Student: What surface of the target does this antibody Fv cover?

Tutor: A mostly helical patch, with a short connecting loop, on a sequence from pyruvate carboxylase subunit B of Geoglobus acetivorans. Every structure and outcome we discuss is computed, with no measurement behind it.

Student: The target sequence is MSVYHDLKKSLEKYFEDVREGGFSYKRIEWELDNLIYPYIGNFLATGDISRDEARELFRYCEERLKEFREDL

The starting design is VH: QVQLVQSGAEVKKPGASVKVSCKASGYTFDALNLNWVRQAPGQGLEWMGWIFTGDGNTNYAQKVQGRVTMTADTSTSTAYMDLRSLRSDDTAVYYCARIYVSPSEDAGIKMDVWGQGTTVTVSS VL: DIVMTQTPLSLSVTPGQPASISCKSSQSLLDSDGINRLYWYLQKPGQPPQLLIYEASNRESGVPDRFSGSGSGTDFTLKISRVEAEDVGIYYCMQHLQKTFTFGQGTKVEIK

Structure prediction before any mutation:
Amino acid sequence: MSVYHDLKKSLEKYFEDVREGGFSYKRIEWELDNLIYPYIGNFLATGDISRDEARELFRYCEERLKEFREDL
Amino acid sequence: QVQLVQSGAEVKKPGASVKVSCKASGYTFDALNLNWVRQAPGQGLEWMGWIFTGDGNTNYAQKVQGRVTMTADTSTSTAYMDLRSLRSDDTAVYYCARIYVSPSEDAGIKMDVWGQGTTVTVSS
Amino acid sequence: DIVMTQTPLSLSVTPGQPASISCKSSQSLLDSDGINRLYWYLQKPGQPPQLLIYEASNRESGVPDRFSGSGSGTDFTLKISRVEAEDVGIYYCMQHLQKTFTFGQGTKVEIK
């Protein structure tokens, strides 16, 4: 099982949990910027995921974050 | 804002060990990929290795392999570089520096924030 | 082992004139994703290194646009279009291909 697959599963679970918990857009954005994106980035920097895989994970997170916008 | 603050200067004899600390603030330490780089007096920069604090993985430069141990304490947001069996040519300023990856489309990898440096002097 | 060679090792520049620093690697720094793993740093007197250019040609935030990086594969150049007094220091190129890092020997830039 690849590091990319493990990260993707963790992110899917994260977004399920924050949706069920009713977290605000601002709280989720903070966790992405300060916890999740640095964590993904470190696996790219160590070579455990490819640049394309990192881009995919970042894109996934940004698309999921849009689901929590207040102006929708 | 992100800062890396290192421990103070050290004077050691050949054969001793030194442990340099690097405390992170303004950034979540659990997701830190931290490099150690040294610079001998009047010389260029020399990479020593890195530690990924998320899983404890390390990678050491061949020149210091077997003499260096890099560790981290997430409860204090502090990384450590322990260099053993010191020689006079280990006299240098030791820097910690983080790797950052931009979560933008370029996913750019960069070593952007450096500590202030720790002077280690090894003399008989 | 990737060897990084800078030329010149020392450069004395009249204020306002351009400067150019070459960096050559012993093997290609072009990764499989089409990105050159080449970086430029400035170390001003008494300071830690500061990032100027990442991945060959991208200027770090806050770096003046008089600094530019170019090149691909094994040959890279840092250019300063008009050197200012604050640009004095030692310039390093660095490679980050795969899991290692290697610095060039440095280029000292002075104002004459």

I'll number sequentially along each chain, without an antibody numbering scheme, using H: and L: for the heavy and light chains and no prefix for the target. Each step is compared with the template, the best design so far. What's the binding verdict on H:Ile99Trp, in CDR-H3?

Tutor: Unfavorable: weaker predicted binding. Neither the starting design nor this variant settles into a reliable pose, so contacts can't explain it.

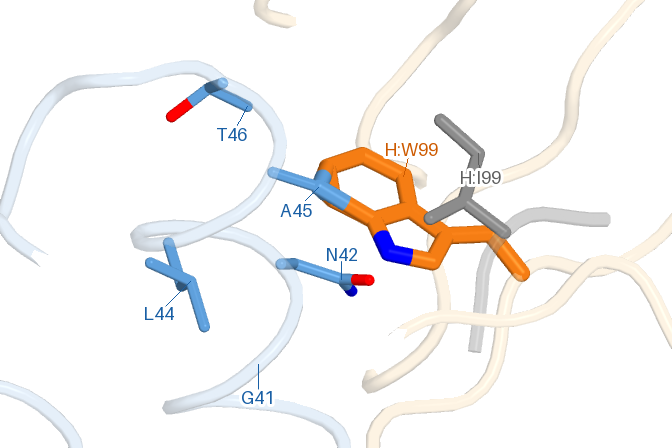
H:Ile99Trp near target Gly41, Asn42, Leu44, Ala45 and Thr46, with the old side chain gray, the new one orange and the target's residues blue. Throughout, dashed lines are the polar contacts of just the one model drawn; some don't hold up in repeat predictions, and the text doesn't count them.

Student: Would you rate H:Phe29Ser, in CDR-H1, as positive, negative or null for affinity?

Tutor: Strongly positive, by prediction. A credible pose now appears, with H:Ser29 resting against Asn34 and hydrogen bonding to its backbone. A small polar residue may let the loop approach the helix where a bulky ring could not. This becomes the template.

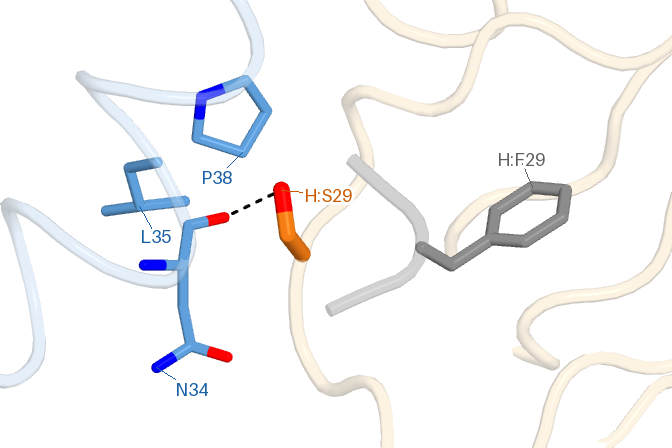
H:Phe29Ser with target Asn34, Leu35 and Pro38, the old binder laid onto the new pose.

Student: If H:Gly54Ser were made in CDR-H2, would binding suffer?

Tutor: Yes, it is expected to. The glycine backbone hydrogen bonds to Tyr39, whereas serine only grazes that residue, and H:Asn33 loses its hydrogen bond to Asn42. Adding a side chain may disturb how the loop sits.

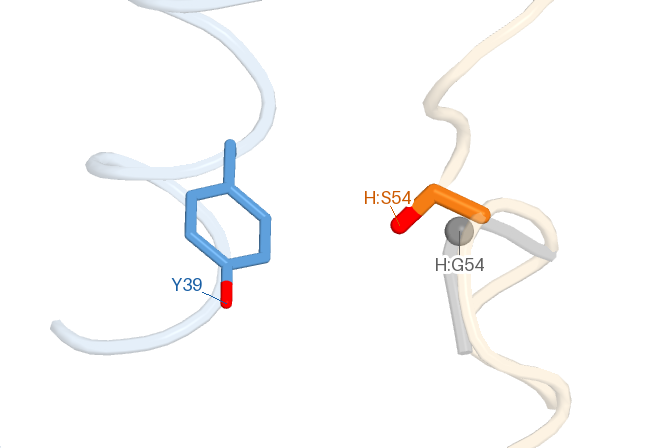
H:Gly54Ser beside target Tyr39.

Student: How does H:Ala107Trp, in CDR-H3, change affinity?

Tutor: It raises predicted affinity. Alanine touches Arg51 and makes a backbone hydrogen bond to it. Tryptophan reaches Tyr37, Ile40, Gly41, Leu44, Arg51, Ala54, Arg55 and Phe58, apparently filling a largely nonpolar hollow between helices. H:Asp106 also gains a salt bridge to Arg55, while H:Glu105 loses its backbone hydrogen bond there. The tryptophan joins the template.

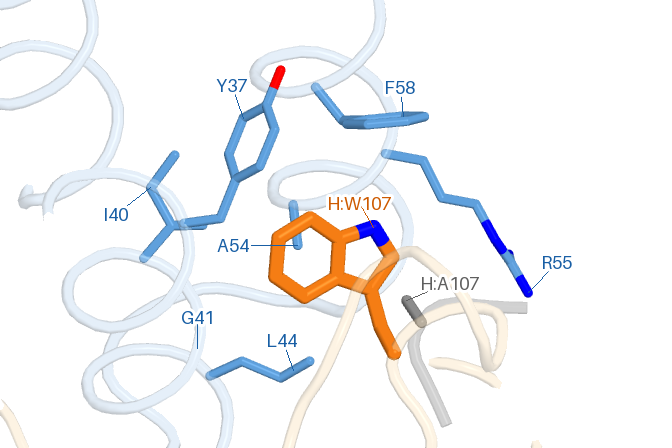
H:Ala107Trp among target Tyr37, Ile40, Gly41, Leu44, Ala54, Arg55 and Phe58.

Student: What's the verdict on H:Gly54Ile, L:Arg37Gln and L:Lys99Tyr together?

Tutor: Very unfavorable: much weaker modelled binding. Isoleucine leans on Tyr39, which glycine only brushes in this template. Glutamine removes a positive charge near Arg51, but L:Asp33 now sits close to the like-charged Asp52. In CDR-L3, tyrosine keeps the lysine's contact with Thr46 and adds Gly47, yet gives up the salt bridge to Asp48. That loss is a plausible cost, though no edit is isolated.

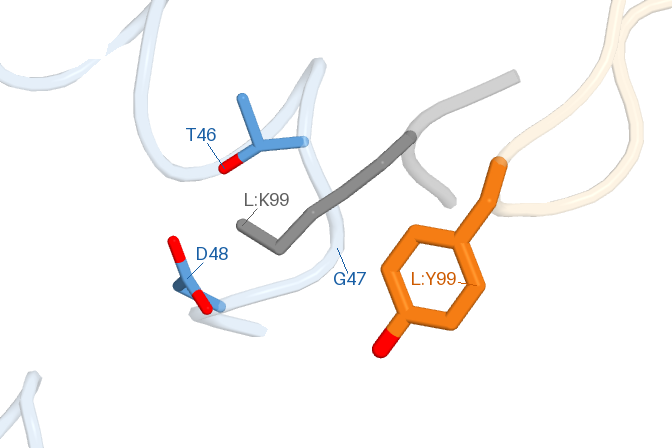
L:Lys99Tyr with target Thr46, Gly47 and Asp48.

Student: Positive, negative or null for H:Asp106Asn, in CDR-H3?

Tutor: Strongly negative, in the prediction. The salt bridge to Arg55 gives way to glancing contact with Arg51 and Arg55, and H:Trp107 slips off Tyr37. Asparagine is about the same size as aspartate, so the charge is probably what matters.

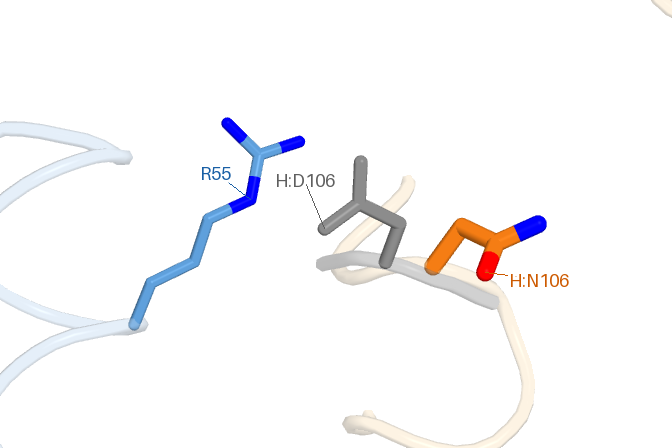
H:Asp106Asn beside target Arg55.

Student: Would binding suffer with H:Thr28Asp, in CDR-H1?

Tutor: No, it is predicted to hold about steady. Threonine hydrogen bonds to Asn34 and aspartate hardly reaches it, which suggests that this bond contributes little. The template keeps threonine.

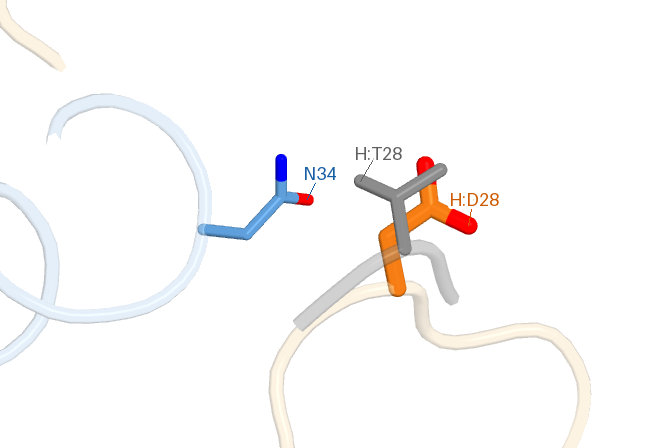
H:Thr28Asp beside target Asn34.

Student: How do H:Thr28Ile, H:Ile109Met and L:Arg37Leu together change affinity?

Tutor: They lower computed affinity. H:Ile28 swaps the hydrogen bond to Asn34 for simple contact, and H:Met109 covers Leu44 and Ala45 as isoleucine does. L:Leu37 removes the like charge near Arg51 but scarcely meets it. Meanwhile L:Asp33 trades its Arg51 salt bridge for hydrogen bonds to the backbone of Arg51 and Asp52, close to the latter's negative charge. The blame can't be assigned to one edit.

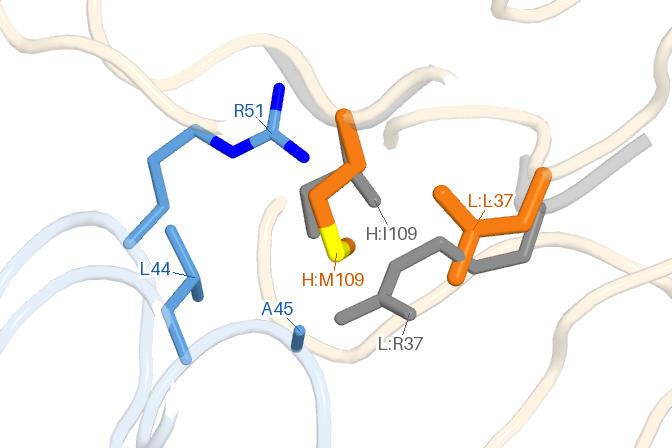
H:Ile109Met and L:Arg37Leu with target Leu44, Ala45 and Arg51.

Student: What's the binding verdict on H:Ala31Glu, in CDR-H1?

Tutor: Very unfavorable: far weaker predicted binding. Alanine just skims Pro38. Glutamate gains a hydrogen bond to Asn42, but the pose shifts: H:Ser29 loses its bond to the Asn34 backbone, H:Phe52 leaves Tyr39 and L:Lys99 leaves Thr46. A long, charged side chain seems to fit here only by displacing other contacts.

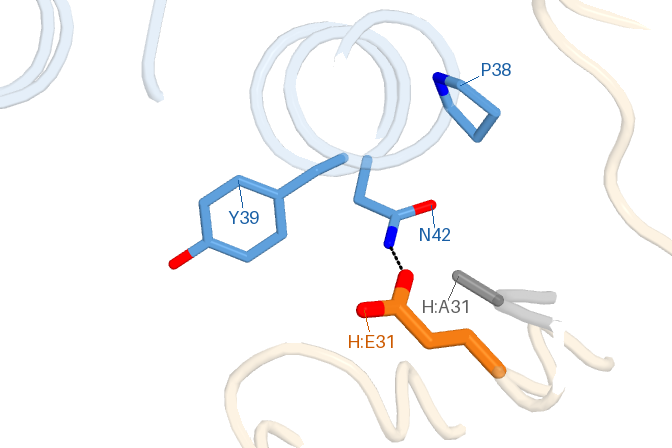
H:Ala31Glu with target Pro38, Tyr39 and Asn42.

Student: How would you rate H:Gly54Glu?

Tutor: Negative for expected affinity. Glutamate lies against Tyr39 more fully than glycine, but H:Thr28 and H:Ser29 lose hydrogen bonds to Asn34, and L:Lys99 loses contact with Thr46. As with serine, a side chain here appears to unsettle contacts elsewhere.

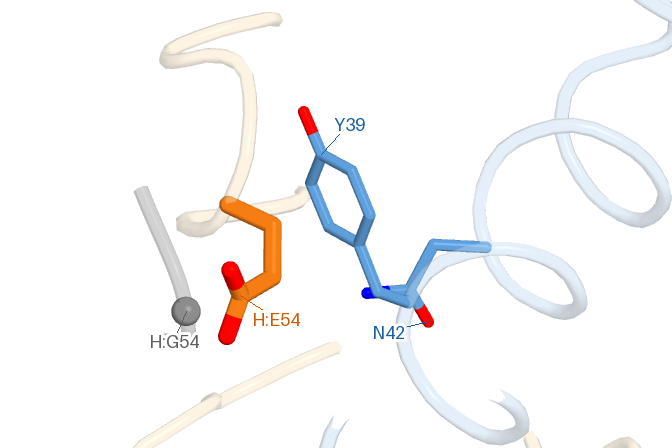
H:Gly54Glu with target Tyr39 and Asn42.

Student: If L:Asp33Trp were made in CDR-L1, would binding suffer?

Tutor: Yes, according to the prediction. Aspartate nestles against Arg51 and forms a salt bridge with it, while tryptophan lies on Ile49 and Ser50 instead. L:Arg37 is no longer near the like charge of Arg51, but that relief and the new contacts apparently don't repay the loss.

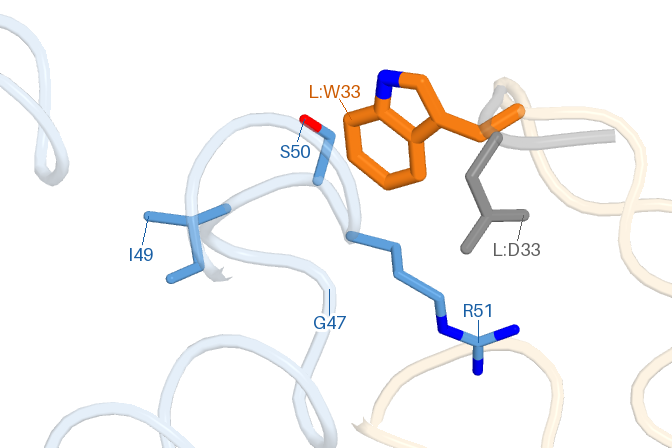
L:Asp33Trp with target Gly47, Ile49, Ser50 and Arg51.

Student: How does H:Trp107Pro change affinity?

Tutor: It lowers predicted affinity sharply. Proline retains Leu44, Arg51, Arg55 and Phe58 and makes a backbone hydrogen bond to Arg51, but misses Tyr37, Ile40, Gly41 and Ala54. H:Asp106 switches its salt bridge from Arg55 to Arg51, and L:Asp33 loses its own. H:Val101 gains Phe58 and H:Glu105 regains its backbone bond to Arg55, yet the hollow seems to need the large ring.

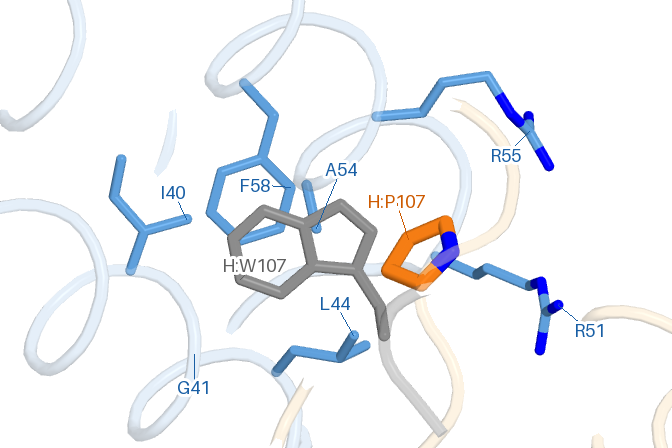
H:Trp107Pro among target Ile40, Gly41, Leu44, Arg51, Ala54, Arg55 and Phe58.

Student: What's the verdict on H:Leu32Asn, H:Gly108Pro and L:Phe101Ile together?

Tutor: Favorable: stronger modelled binding. None of the new residues touches the target steadily, and of the old ones only H:Gly108 grazes it, at Arg51. Elsewhere H:Phe52 gains Pro38, and L:Asp33 gains Ser50 and a hydrogen bond to the Arg51 backbone in place of its salt bridge. H:Trp107 loses Tyr37, and L:His96 loses a hydrogen bond to the Ala45 backbone.

These exchanges don't clearly explain the gain. The edits may reshape or stiffen the loops, but none can be credited alone. All three enter the template.

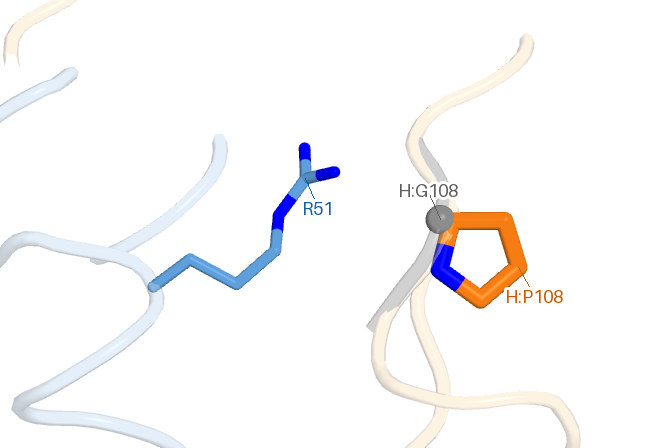
H:Gly108Pro near target Arg51.

Student: Positive, negative or null for H:Gly54Ser, L:Asn36Ser and L:Arg37Met together?

Tutor: About null, by prediction. H:Ser54 brushes Tyr39 and Asn42, and L:Ser36, like the asparagine, makes no lasting contact. L:Met37 sheds the like charge near Arg51 but also the arginine's hydrogen bond to the Ala45 backbone.

H:Asn32 takes over from H:Asn33 in bonding to Asn42, H:Phe52 trades Pro38 for Thr46, L:Asp31 gains a salt bridge to Arg51, and H:Ser29 loses its bond to the Asn34 backbone. Gains and losses may cancel, so serine at H:54 isn't costly in every setting. The template stays.

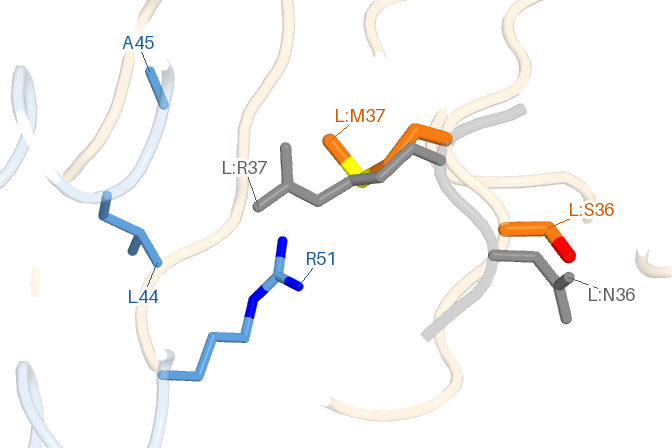
L:Arg37Met and L:Asn36Ser with target Leu44, Ala45 and Arg51.

Student: Would binding suffer with H:Ser29Gly, H:Ile109Leu and L:Glu55Asp together?

Tutor: Yes, it is computed to weaken. Glycine gives up the serine's hydrogen bonds and close fit with Asn34. Leucine still covers Leu44 and Ala45, and aspartate in CDR-L2 keeps the salt bridge to Arg51. L:Asp33 regains its Arg51 salt bridge but loses Ser50 and its bonds to the backbone of Arg51 and Asp52. Losing the serine is a reasonable suspect, though it isn't isolated here.

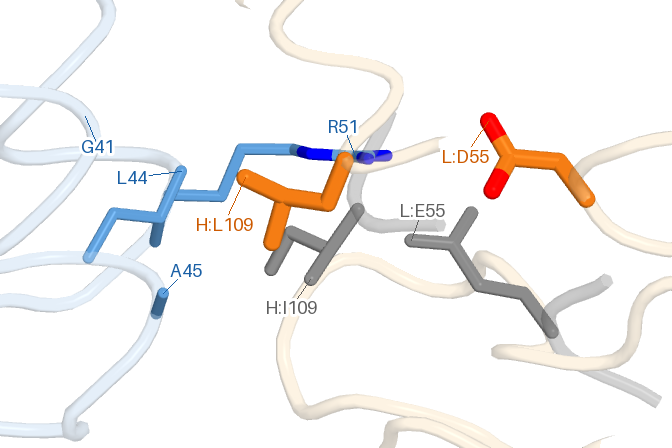
H:Ile109Leu and L:Glu55Asp with target Gly41, Leu44, Ala45 and Arg51.

Student: Which design comes out best overall?

Tutor: The one carrying H:Phe29Ser, H:Leu32Asn, H:Ala107Trp, H:Gly108Pro and L:Phe101Ile. It has a confidently modelled interface and far better predicted binding than the start. Its sequence is VH: QVQLVQSGAEVKKPGASVKVSCKASGYTSDANNLNWVRQAPGQGLEWMGWIFTGDGNTNYAQKVQGRVTMTADTSTSTAYMDLRSLRSDDTAVYYCARIYVSPSEDWPIKMDVWGQGTTVTVSS VL: DIVMTQTPLSLSVTPGQPASISCKSSQSLLDSDGINRLYWYLQKPGQPPQLLIYEASNRESGVPDRFSGSGSGTDFTLKISRVEAEDVGIYYCMQHLQKTITFGQGTKVEIK

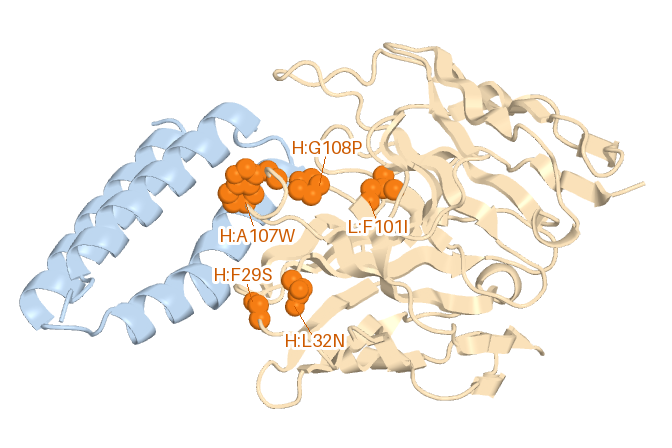
The whole final complex, with the target pale blue, the binder pale orange and the side chains that differ from the start as orange spheres.

Student: So what does this target want from a binder?

Tutor: The predictions favor a large aromatic at H:107, in the hollow lined by Ile40, Leu44, Ala54 and Phe58, and a negative charge at H:106 for Arg55. They favor a small polar residue at H:29 against Asn34, and aspartate at L:33 by Ser50 and Arg51.

The best model also pairs L:Glu55 with Arg51 and L:Lys99 with Asp48, bonds H:Asn33 to Asn42, and sets H:Phe52 on Pro38 and Tyr39 and H:Ile109 on Leu44 and Ala45, though no step tests these residues alone.

The predictions discourage shrinking H:107, neutralizing H:106, or putting a bulky ring at H:29 or L:33. Alanine at H:31 and glycine at H:54 look safest, since a new contact from a longer side chain there can cost others across the interface.